# Fitting a nanobody to a peptidyl-prolyl cis-trans isomerase

Target, a peptidyl-prolyl cis-trans isomerase from Pseudomonadota: MKTSTALALLLSTACALPLAAQAEVLPSGVNIDHLKVGTGAQPTADSTVKVHYRGTLADGKEFDSSYKRGEPISFPLKGVIPCWTEGVQKMKVGGKAKLVCPPATAYGSRGAGGVIPPDATLTFEIELLDVTAR

Starting nanobody: QVQLQESGGGLVEAGGSLRLSCLGSGLLSDFNLVGWFRQAPGKEREFVASIYWSGGSTNYADSVKGRFTISRDNAKNTVYLQMSSLKPEDTAVYYCAGGYLYYFDVWGQGTQVTVSS

Co-folded model of the target and the binder:
């Protein structure tokens, strides 16, 4: 059937996907779109990670960015919102991903300090720069 | 693990100033964000101000903008809240908190600020 098609089966064949996008949805409802798949270490829940990131609200308003501060940030994965704890564990060093965080995996109905409104779905673009186990 | 201790609260007349301090038992630089919150009797705890440890970016509640200043001193392992033009409405227990990405899970025990009219 597809002997002449560019959608080769290949496949053995993973064929020509229109994009090299790699998306997954976690049981918690977190969406991960791997914009660039990393080749380095993969963190666990006990890891400390170093990232660049940008956070936006559903209307596209940026509420936080390490790029604007001019330097990456390090933190333990178990000490942040569940969206990051779960989602960053799916990345490898050198990767970049977009996480879409339902409110239940972020700041819920309370929001955060006048920066994040109640019941906000958040989008983060995250570059994973380094992982240390600790 | 890190414990936070506030100090500098007290009684002050309206229009006056106070400076609160927050000292950590471990390095505050282990947090990416340190903040001040307050709780008046019978009210929910509310955000006052925050500072990113790296880079020093700040954020303030609208009710305190222009009157309160958050700052940090790396050498003293301390975060400050300079409060000026104080109003009776600023009367509350003030808490220092540490965390990451606006997720604050380490809290001090609080210091009372009372502003008399």
């Amino acid at each position: 059937m597809k002997t002449s098609t560019a959608l080769a089966l290949l496949l053995s064949t993973a064929c020509a996907l229109p994009l090299a996008a790699q998306a997954e949805v976690l049981p918690s409802g977190v969406n991960i779109d791997h914009l660039k798949v990393g080749t380095g270490a993969q963190p666990t829940a006990d890891s400390t990670v170093k990232v660049h990131y940008r956070g936006t609200l559903a209307d596209g308003k940026e509420f936080d960015s390490s790029y604007k501060r001019g330097e990456p940030i390090s933190f333990p994965l178990k000490g942040v919102i569940p969206c990051w704890t779960e989602g960053v564990q799916k990345m490898k060093v050198g990767g970049k991903a977009k996480l879409v965080c339902p409110p239940a995996t972020a700041y819920g109905s309370r929001g955060a300090g006048g920066v994040i409104p109640p019941d906000a779905t958040l989008t983060f673009e995250i570059e994973l720069l380094d992982v240390t186990a600790r | 693990q890190v414990q936070l201790q506030e100090s500098g609260g007290g009684l002050v007349e309206a229009g006056g100033s106070l400076r609160l301090s927050c000292l950590g038992s471990g390095l505050l630089s282990d947090f990416n964000l340190v903040g001040w919150f307050r709780q008046a009797p019978g009210k929910e705890r509310e955000f006052v101000a925050s500072i990113y440890w790296s880079g020093g970016s700040t954020n303030y509640a609208d009710s305190v903008k222009g009157r309160f200043t958050i700052s940090r001193d790396n050498a003293k392992n301390t975060v400050y809240l300079q409060m000026s033009s104080l109003k009776p409405e600023d009367t509350a227990v003030y808490y220092c908190a540490g965390g990451y990405l606006y997720y604050f899970d380490v809290w001090g025990q609080g210091t009372q600020v009372t502003v008399s009219s």

The target's site includes strand residues Tyr53, Asp64 and Ile73 to Pro76, helix residues Arg69, Trp84 and Tyr107, and loop stretches around Val80 and Gly113. Numbering is sequential along each chain rather than by an antibody scheme. Every structure and outcome here is computed, and nothing is measured. Each step mutates the running best nanobody and is compared with it.

## CDR1, CDR2 and the edge of CDR3

Problem: How does the starting design respond to Asn32Gln/Tyr52Arg/Gly55Asp/Asp105Asn?

Solution: It ranks higher and becomes the running best. Arg52 turns a hydrogen bond with target Asp64 into a salt bridge, despite the like charge of target Arg69 nearby. The longer Gln32 adds a hydrogen bond to target Tyr53. Asp55 and Asn105 only graze the target, and CDR2 loses its hydrogen bonds to target Glu71. No single mutation can take the credit.

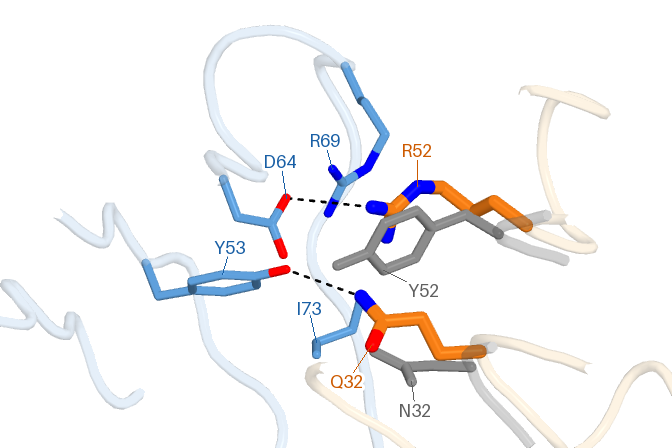
Tyr52Arg and Asn32Gln near target Tyr53, Asp64 and Arg69, with old side chains gray, new ones orange and the target blue. Only one of the repeated predictions is pictured each time, with dashes for its possible hydrogen bonds; some don't hold up in repeat predictions, and the text doesn't count them.

Problem: What follows from Arg52Ser/Leu101Ile/Tyr102Leu/Tyr103His?

Solution: Predicted affinity falls steeply, and no reliable pose emerges. Serine cannot keep the salt bridge, and branched isoleucine may fit poorly where Leu101 meets target Tyr53, Val80 and Trp84.

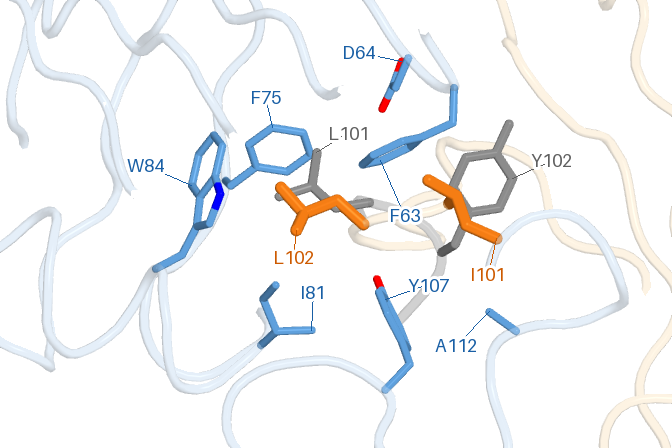
Leu101Ile and Tyr102Leu with target Phe75, Trp84 and Tyr107.

Problem: Does Gln32Arg/Leu101Phe help or hurt?

Solution: The calculation strongly disfavors it and leaves the binder's placement uncertain. Arg32 may be too long or too charged for glutamine's spot against target Tyr53 and Ile73, though this step cannot separate the mutations.

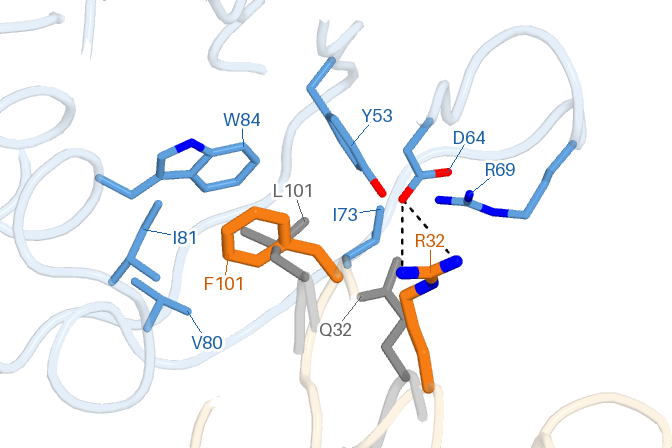
Leu101Phe and Gln32Arg with target Tyr53, Ile73 and Trp84.

## CDR3 and the target's hydrophobic surface

Problem: Where does Tyr100Met/Leu101Tyr/Tyr102Leu/Tyr103Val rank?

Solution: It ranks far lower, with no dependable pose. It removes the rings that lie against target Phe75 and Pro76 (Tyr100), Val115 (Tyr102), and Val80 and Ile81 (Tyr103), while bringing a hydroxyl to position 101.

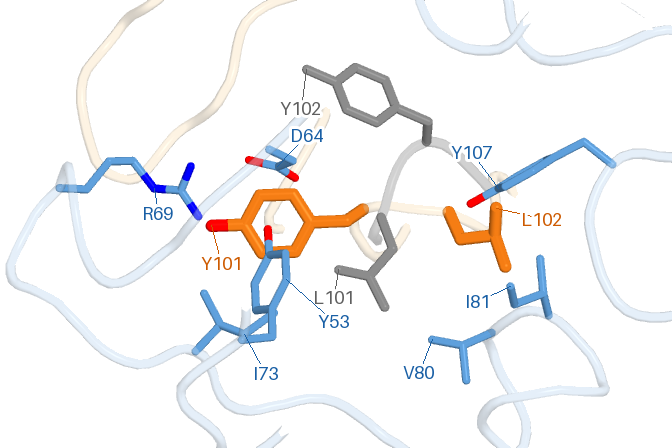
Leu101Tyr and Tyr102Leu, overlaid on the earlier pose, with target Tyr53, Val80 and Tyr107.

Problem: What about Leu101Phe/Tyr103His?

Solution: Computed binding goes up, and both mutations carry forward. Phe101 keeps leucine's contacts, including a backbone hydrogen bond to target Tyr107, and adds target Ile73 and Phe75. The larger ring plausibly fills this hydrophobic pocket better. His103 stays against target Val80 and Ile81 but loses Gly79. In hindsight, Arg32 looks like the problem in the earlier Phe101 variant.

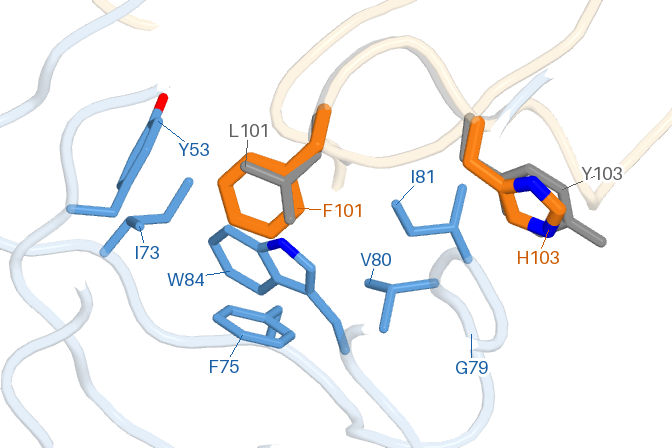
Leu101Phe and Tyr103His with target Ile73, Phe75, Val80 and Ile81.

Problem: How does Asn59Phe/Phe101Tyr/His103Ile/Asn105Leu fare?

Solution: It is predicted to diminish binding greatly, and the pose is unresolved. In the running best, Asn59 and Asn105 hydrogen-bond to the backbone of target Gly113 and Gly79, respectively, which their nonpolar replacements cannot do.

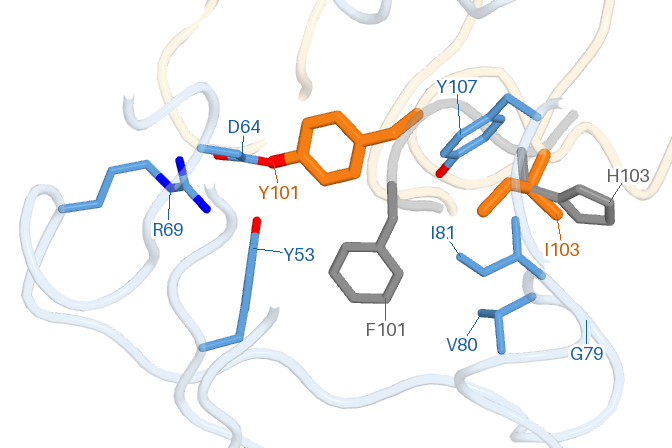
Phe101Tyr and His103Ile, overlaid on the earlier pose, with target Tyr53, Val80 and Ile81.

Problem: What does Arg52Ile/Tyr100His do?

Solution: The design ranks much lower and cannot be placed reliably. Isoleucine offers target Asp64 no charge, and histidine may cover target Phe75 and Pro76 less well than tyrosine.

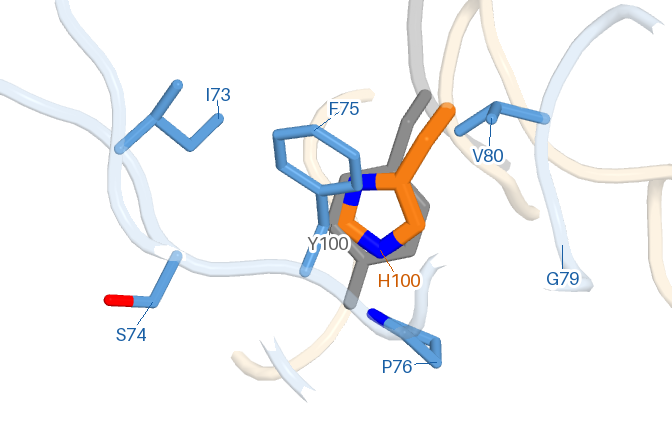
Tyr100His, overlaid on the earlier pose, with target Phe75 and Pro76.

Problem: Which way does Tyr102Ile/His103Phe move the prediction?

Solution: Computed binding goes down sharply, with no settled pose. Losing the Tyr102 ring, which rests on target Tyr107 and Val115, is a possible cause, though Phe103 may contribute.

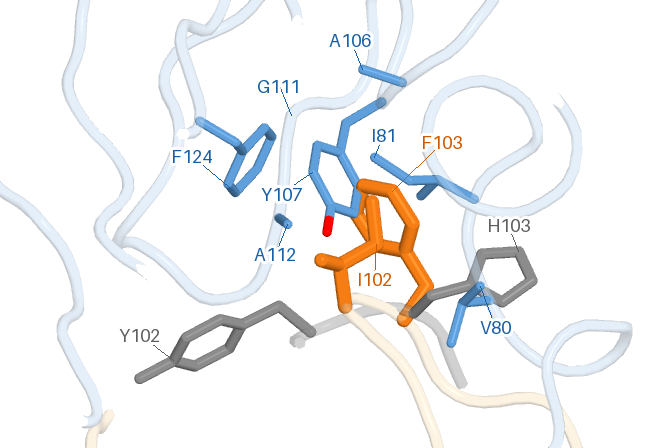
His103Phe and Tyr102Ile, overlaid on the earlier pose, with target Val80, Ile81 and Tyr107.

## CDR2 beside the target's Asp64 and Arg69

Problem: How does Arg52Phe/Asn59Leu compare?

Solution: It ranks lower. Phe52 lies against target Arg69 but gives up the salt bridge to Asp64. Leu59 trades its hydrogen bond to target Gly113 for contact with Val115. The nonpolar contacts apparently do not repay the polar ones.

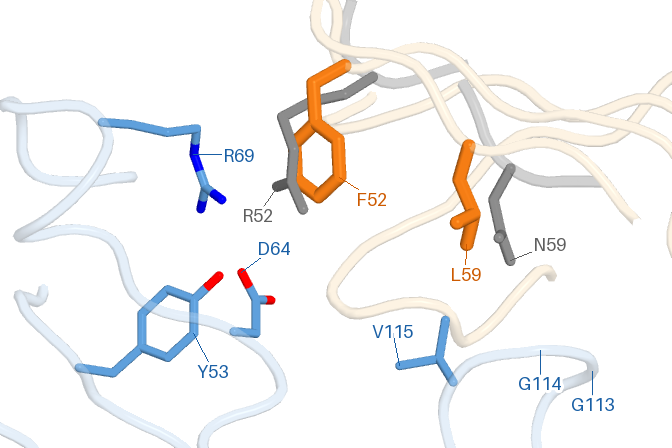
Arg52Phe and Asn59Leu with target Asp64, Arg69, Gly113 and Val115.

Problem: And Arg52Gln/Asp55Phe?

Solution: Predicted affinity falls a long way. Gln52 hydrogen-bonds to target Arg69 and Phe55 leans on it, but the salt bridge disappears, as does the bond from binder Gln32 to target Tyr53. Pairing with target Asp64 seems to matter more than engaging Arg69.

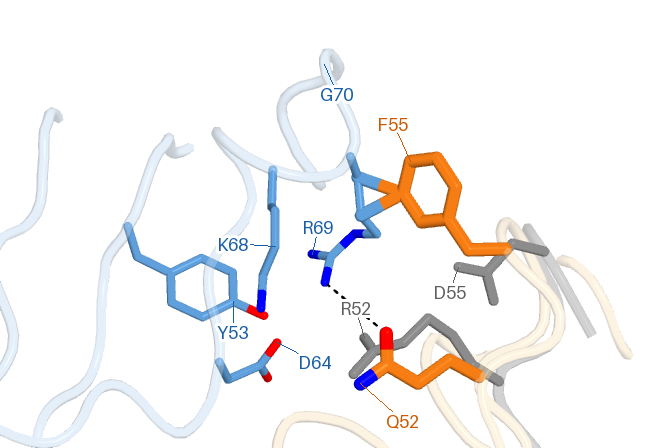
Arg52Gln and Asp55Phe with target Tyr53, Asp64 and Arg69.

## CDR3 and its neighboring loops

Problem: What is the effect of Tyr102Ile/His103Tyr?

Solution: The pair is heavily disfavored by the calculation. The nanobody docks differently: Ile102 leaves target Tyr107 and Val115 for Phe75, Ile81, Trp84 and Phe124, while Tyr103 moves onto target Ile73 and Phe75. This suggests that Tyr102 helps hold CDR3 in register.

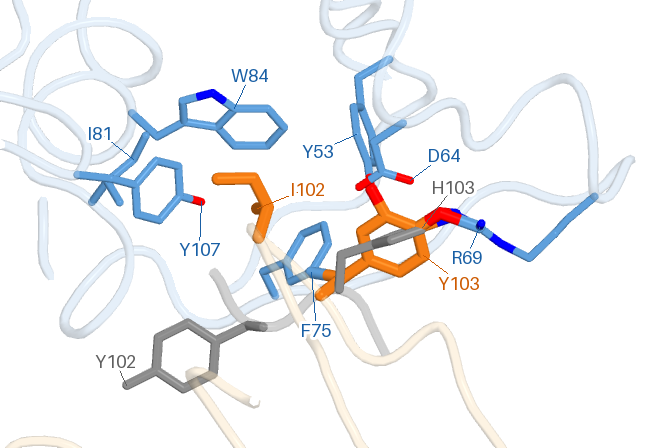
Tyr102Ile and His103Tyr, with the two binders superimposed, near target Phe75, Ile81 and Trp84.

Problem: What happens with Tyr100Ser/Phe101Tyr?

Solution: It ranks far lower, without a trustworthy pose. Serine is probably too small to cover target Phe75 and Pro76, and Tyr101 would bring a polar hydroxyl into a largely hydrophobic pocket.

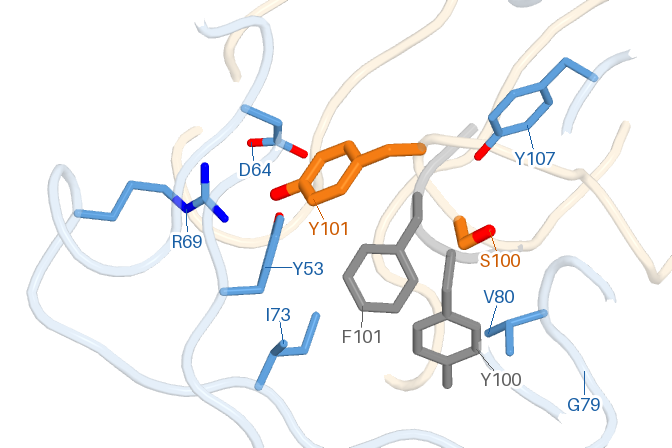
Phe101Tyr and Tyr100Ser, overlaid on the earlier pose, with target Tyr53, Ile73 and Val80.

Problem: How does Leu33Asp/His103Tyr score?

Solution: It is predicted to boost binding and becomes the running best. Tyr103 keeps target Val80 and Ile81 and adds Gly79 and Tyr107. Meanwhile, binder Asn59 loses its hydrogen bond, Tyr102 leaves target Tyr107, and Arg52 stops packing against target Arg69. Position 33 in CDR1 has no steady target contact before or after, so contacts cannot explain its role. Since Tyr103 is accepted here, Ile102 is the likelier cause of the earlier shift in pose.

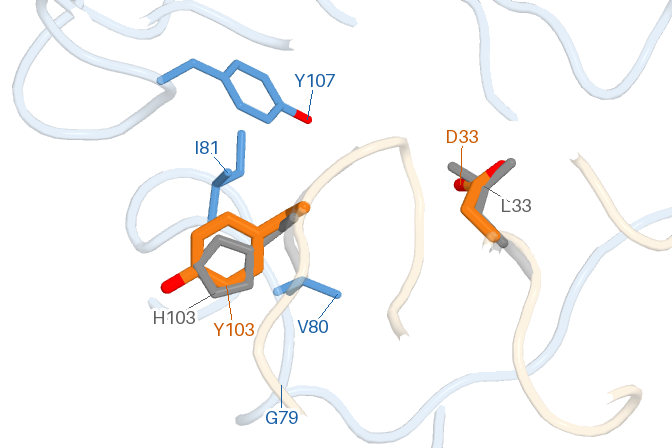
His103Tyr and Leu33Asp with target Gly79, Val80, Ile81 and Tyr107.

Problem: What comes of Arg52Lys/Phe101Tyr?

Solution: Computed binding goes down markedly, and the pose is uncertain. Lysine keeps the charge but may not match arginine's geometry at target Asp64. The Tyr101 hydroxyl could equally be responsible.

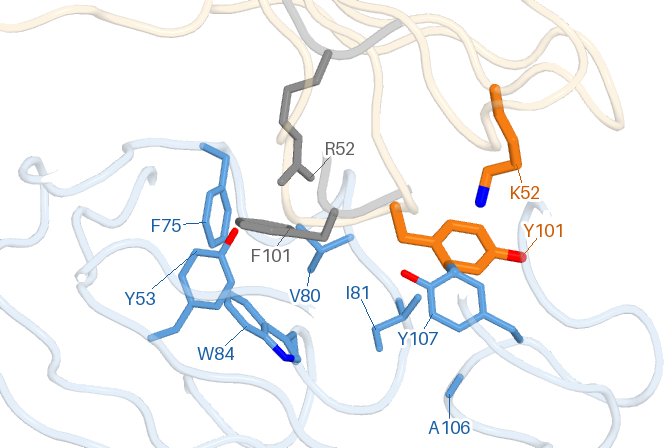
Phe101Tyr and Arg52Lys with target Tyr53, Phe75 and Trp84.

Problem: Where does Phe101Tyr/Tyr103Asn land?

Solution: It ranks much lower, with no clear placement. Asparagine offers little surface for target Val80 and Ile81. Every Tyr101 variant fares badly, which suggests an unwelcome hydroxyl, although that mutation is never tested alone.

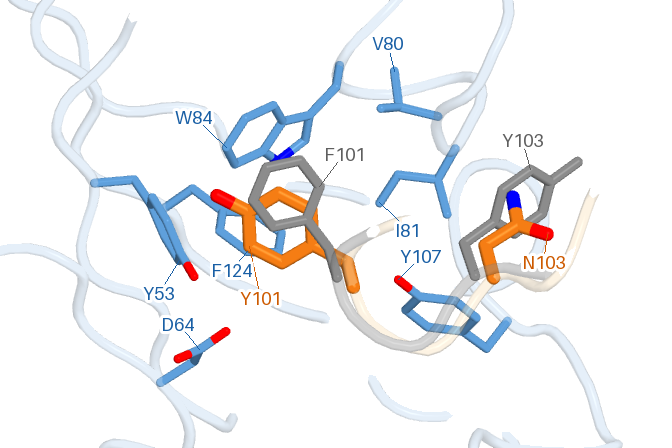
Phe101Tyr and Tyr103Asn with target Val80, Ile81 and Trp84.

## The whole interface

The overall best carries Asn32Gln/Leu33Asp/Tyr52Arg/Gly55Asp/Leu101Phe/Asp105Asn and ranks far higher than the start, with a confidently predicted interface.

Final nanobody: QVQLQESGGGLVEAGGSLRLSCLGSGLLSDFQDVGWFRQAPGKEREFVASIRWSDGSTNYADSVKGRFTISRDNAKNTVYLQMSSLKPEDTAVYYCAGGYFYYFNVWGQGTQVTVSS

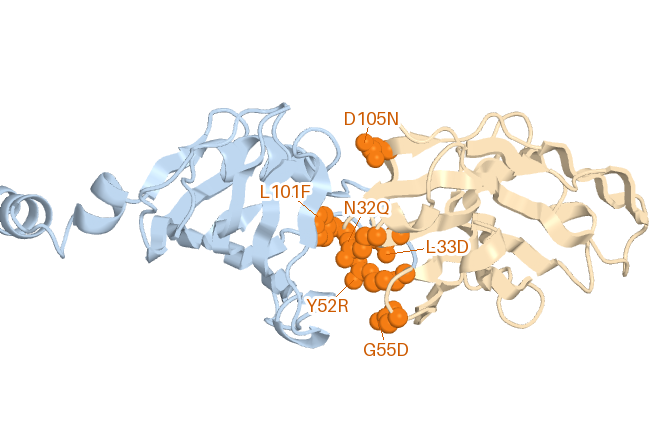
The final complex, with the target pale blue, the binder pale orange and side chains that differ from the start as orange spheres.

The predictions favor an aromatic CDR3. Phe101 sits among target Tyr53, Ile73, Phe75, Val80 and Trp84. Around it, Tyr100 covers target Phe75 and Pro76, Tyr102 meets target Asp64 and Val115, and Tyr103 lies on target Val80 and Ile81, where histidine is also tolerated.

At the rim, they favor polar partners: Arg52 for target Asp64, Gln32 for target Tyr53, and Asn105 for the backbone of target Gly79. The framework adds a salt bridge from Glu44 to target Arg110 and packs Phe47 against target Gly113.

The calculations argue against tyrosine at binder position 101, arginine at 32, non-aromatic side chains at 100, 102 or 103, and replacing Arg52, although each warning comes from mutations made in combination.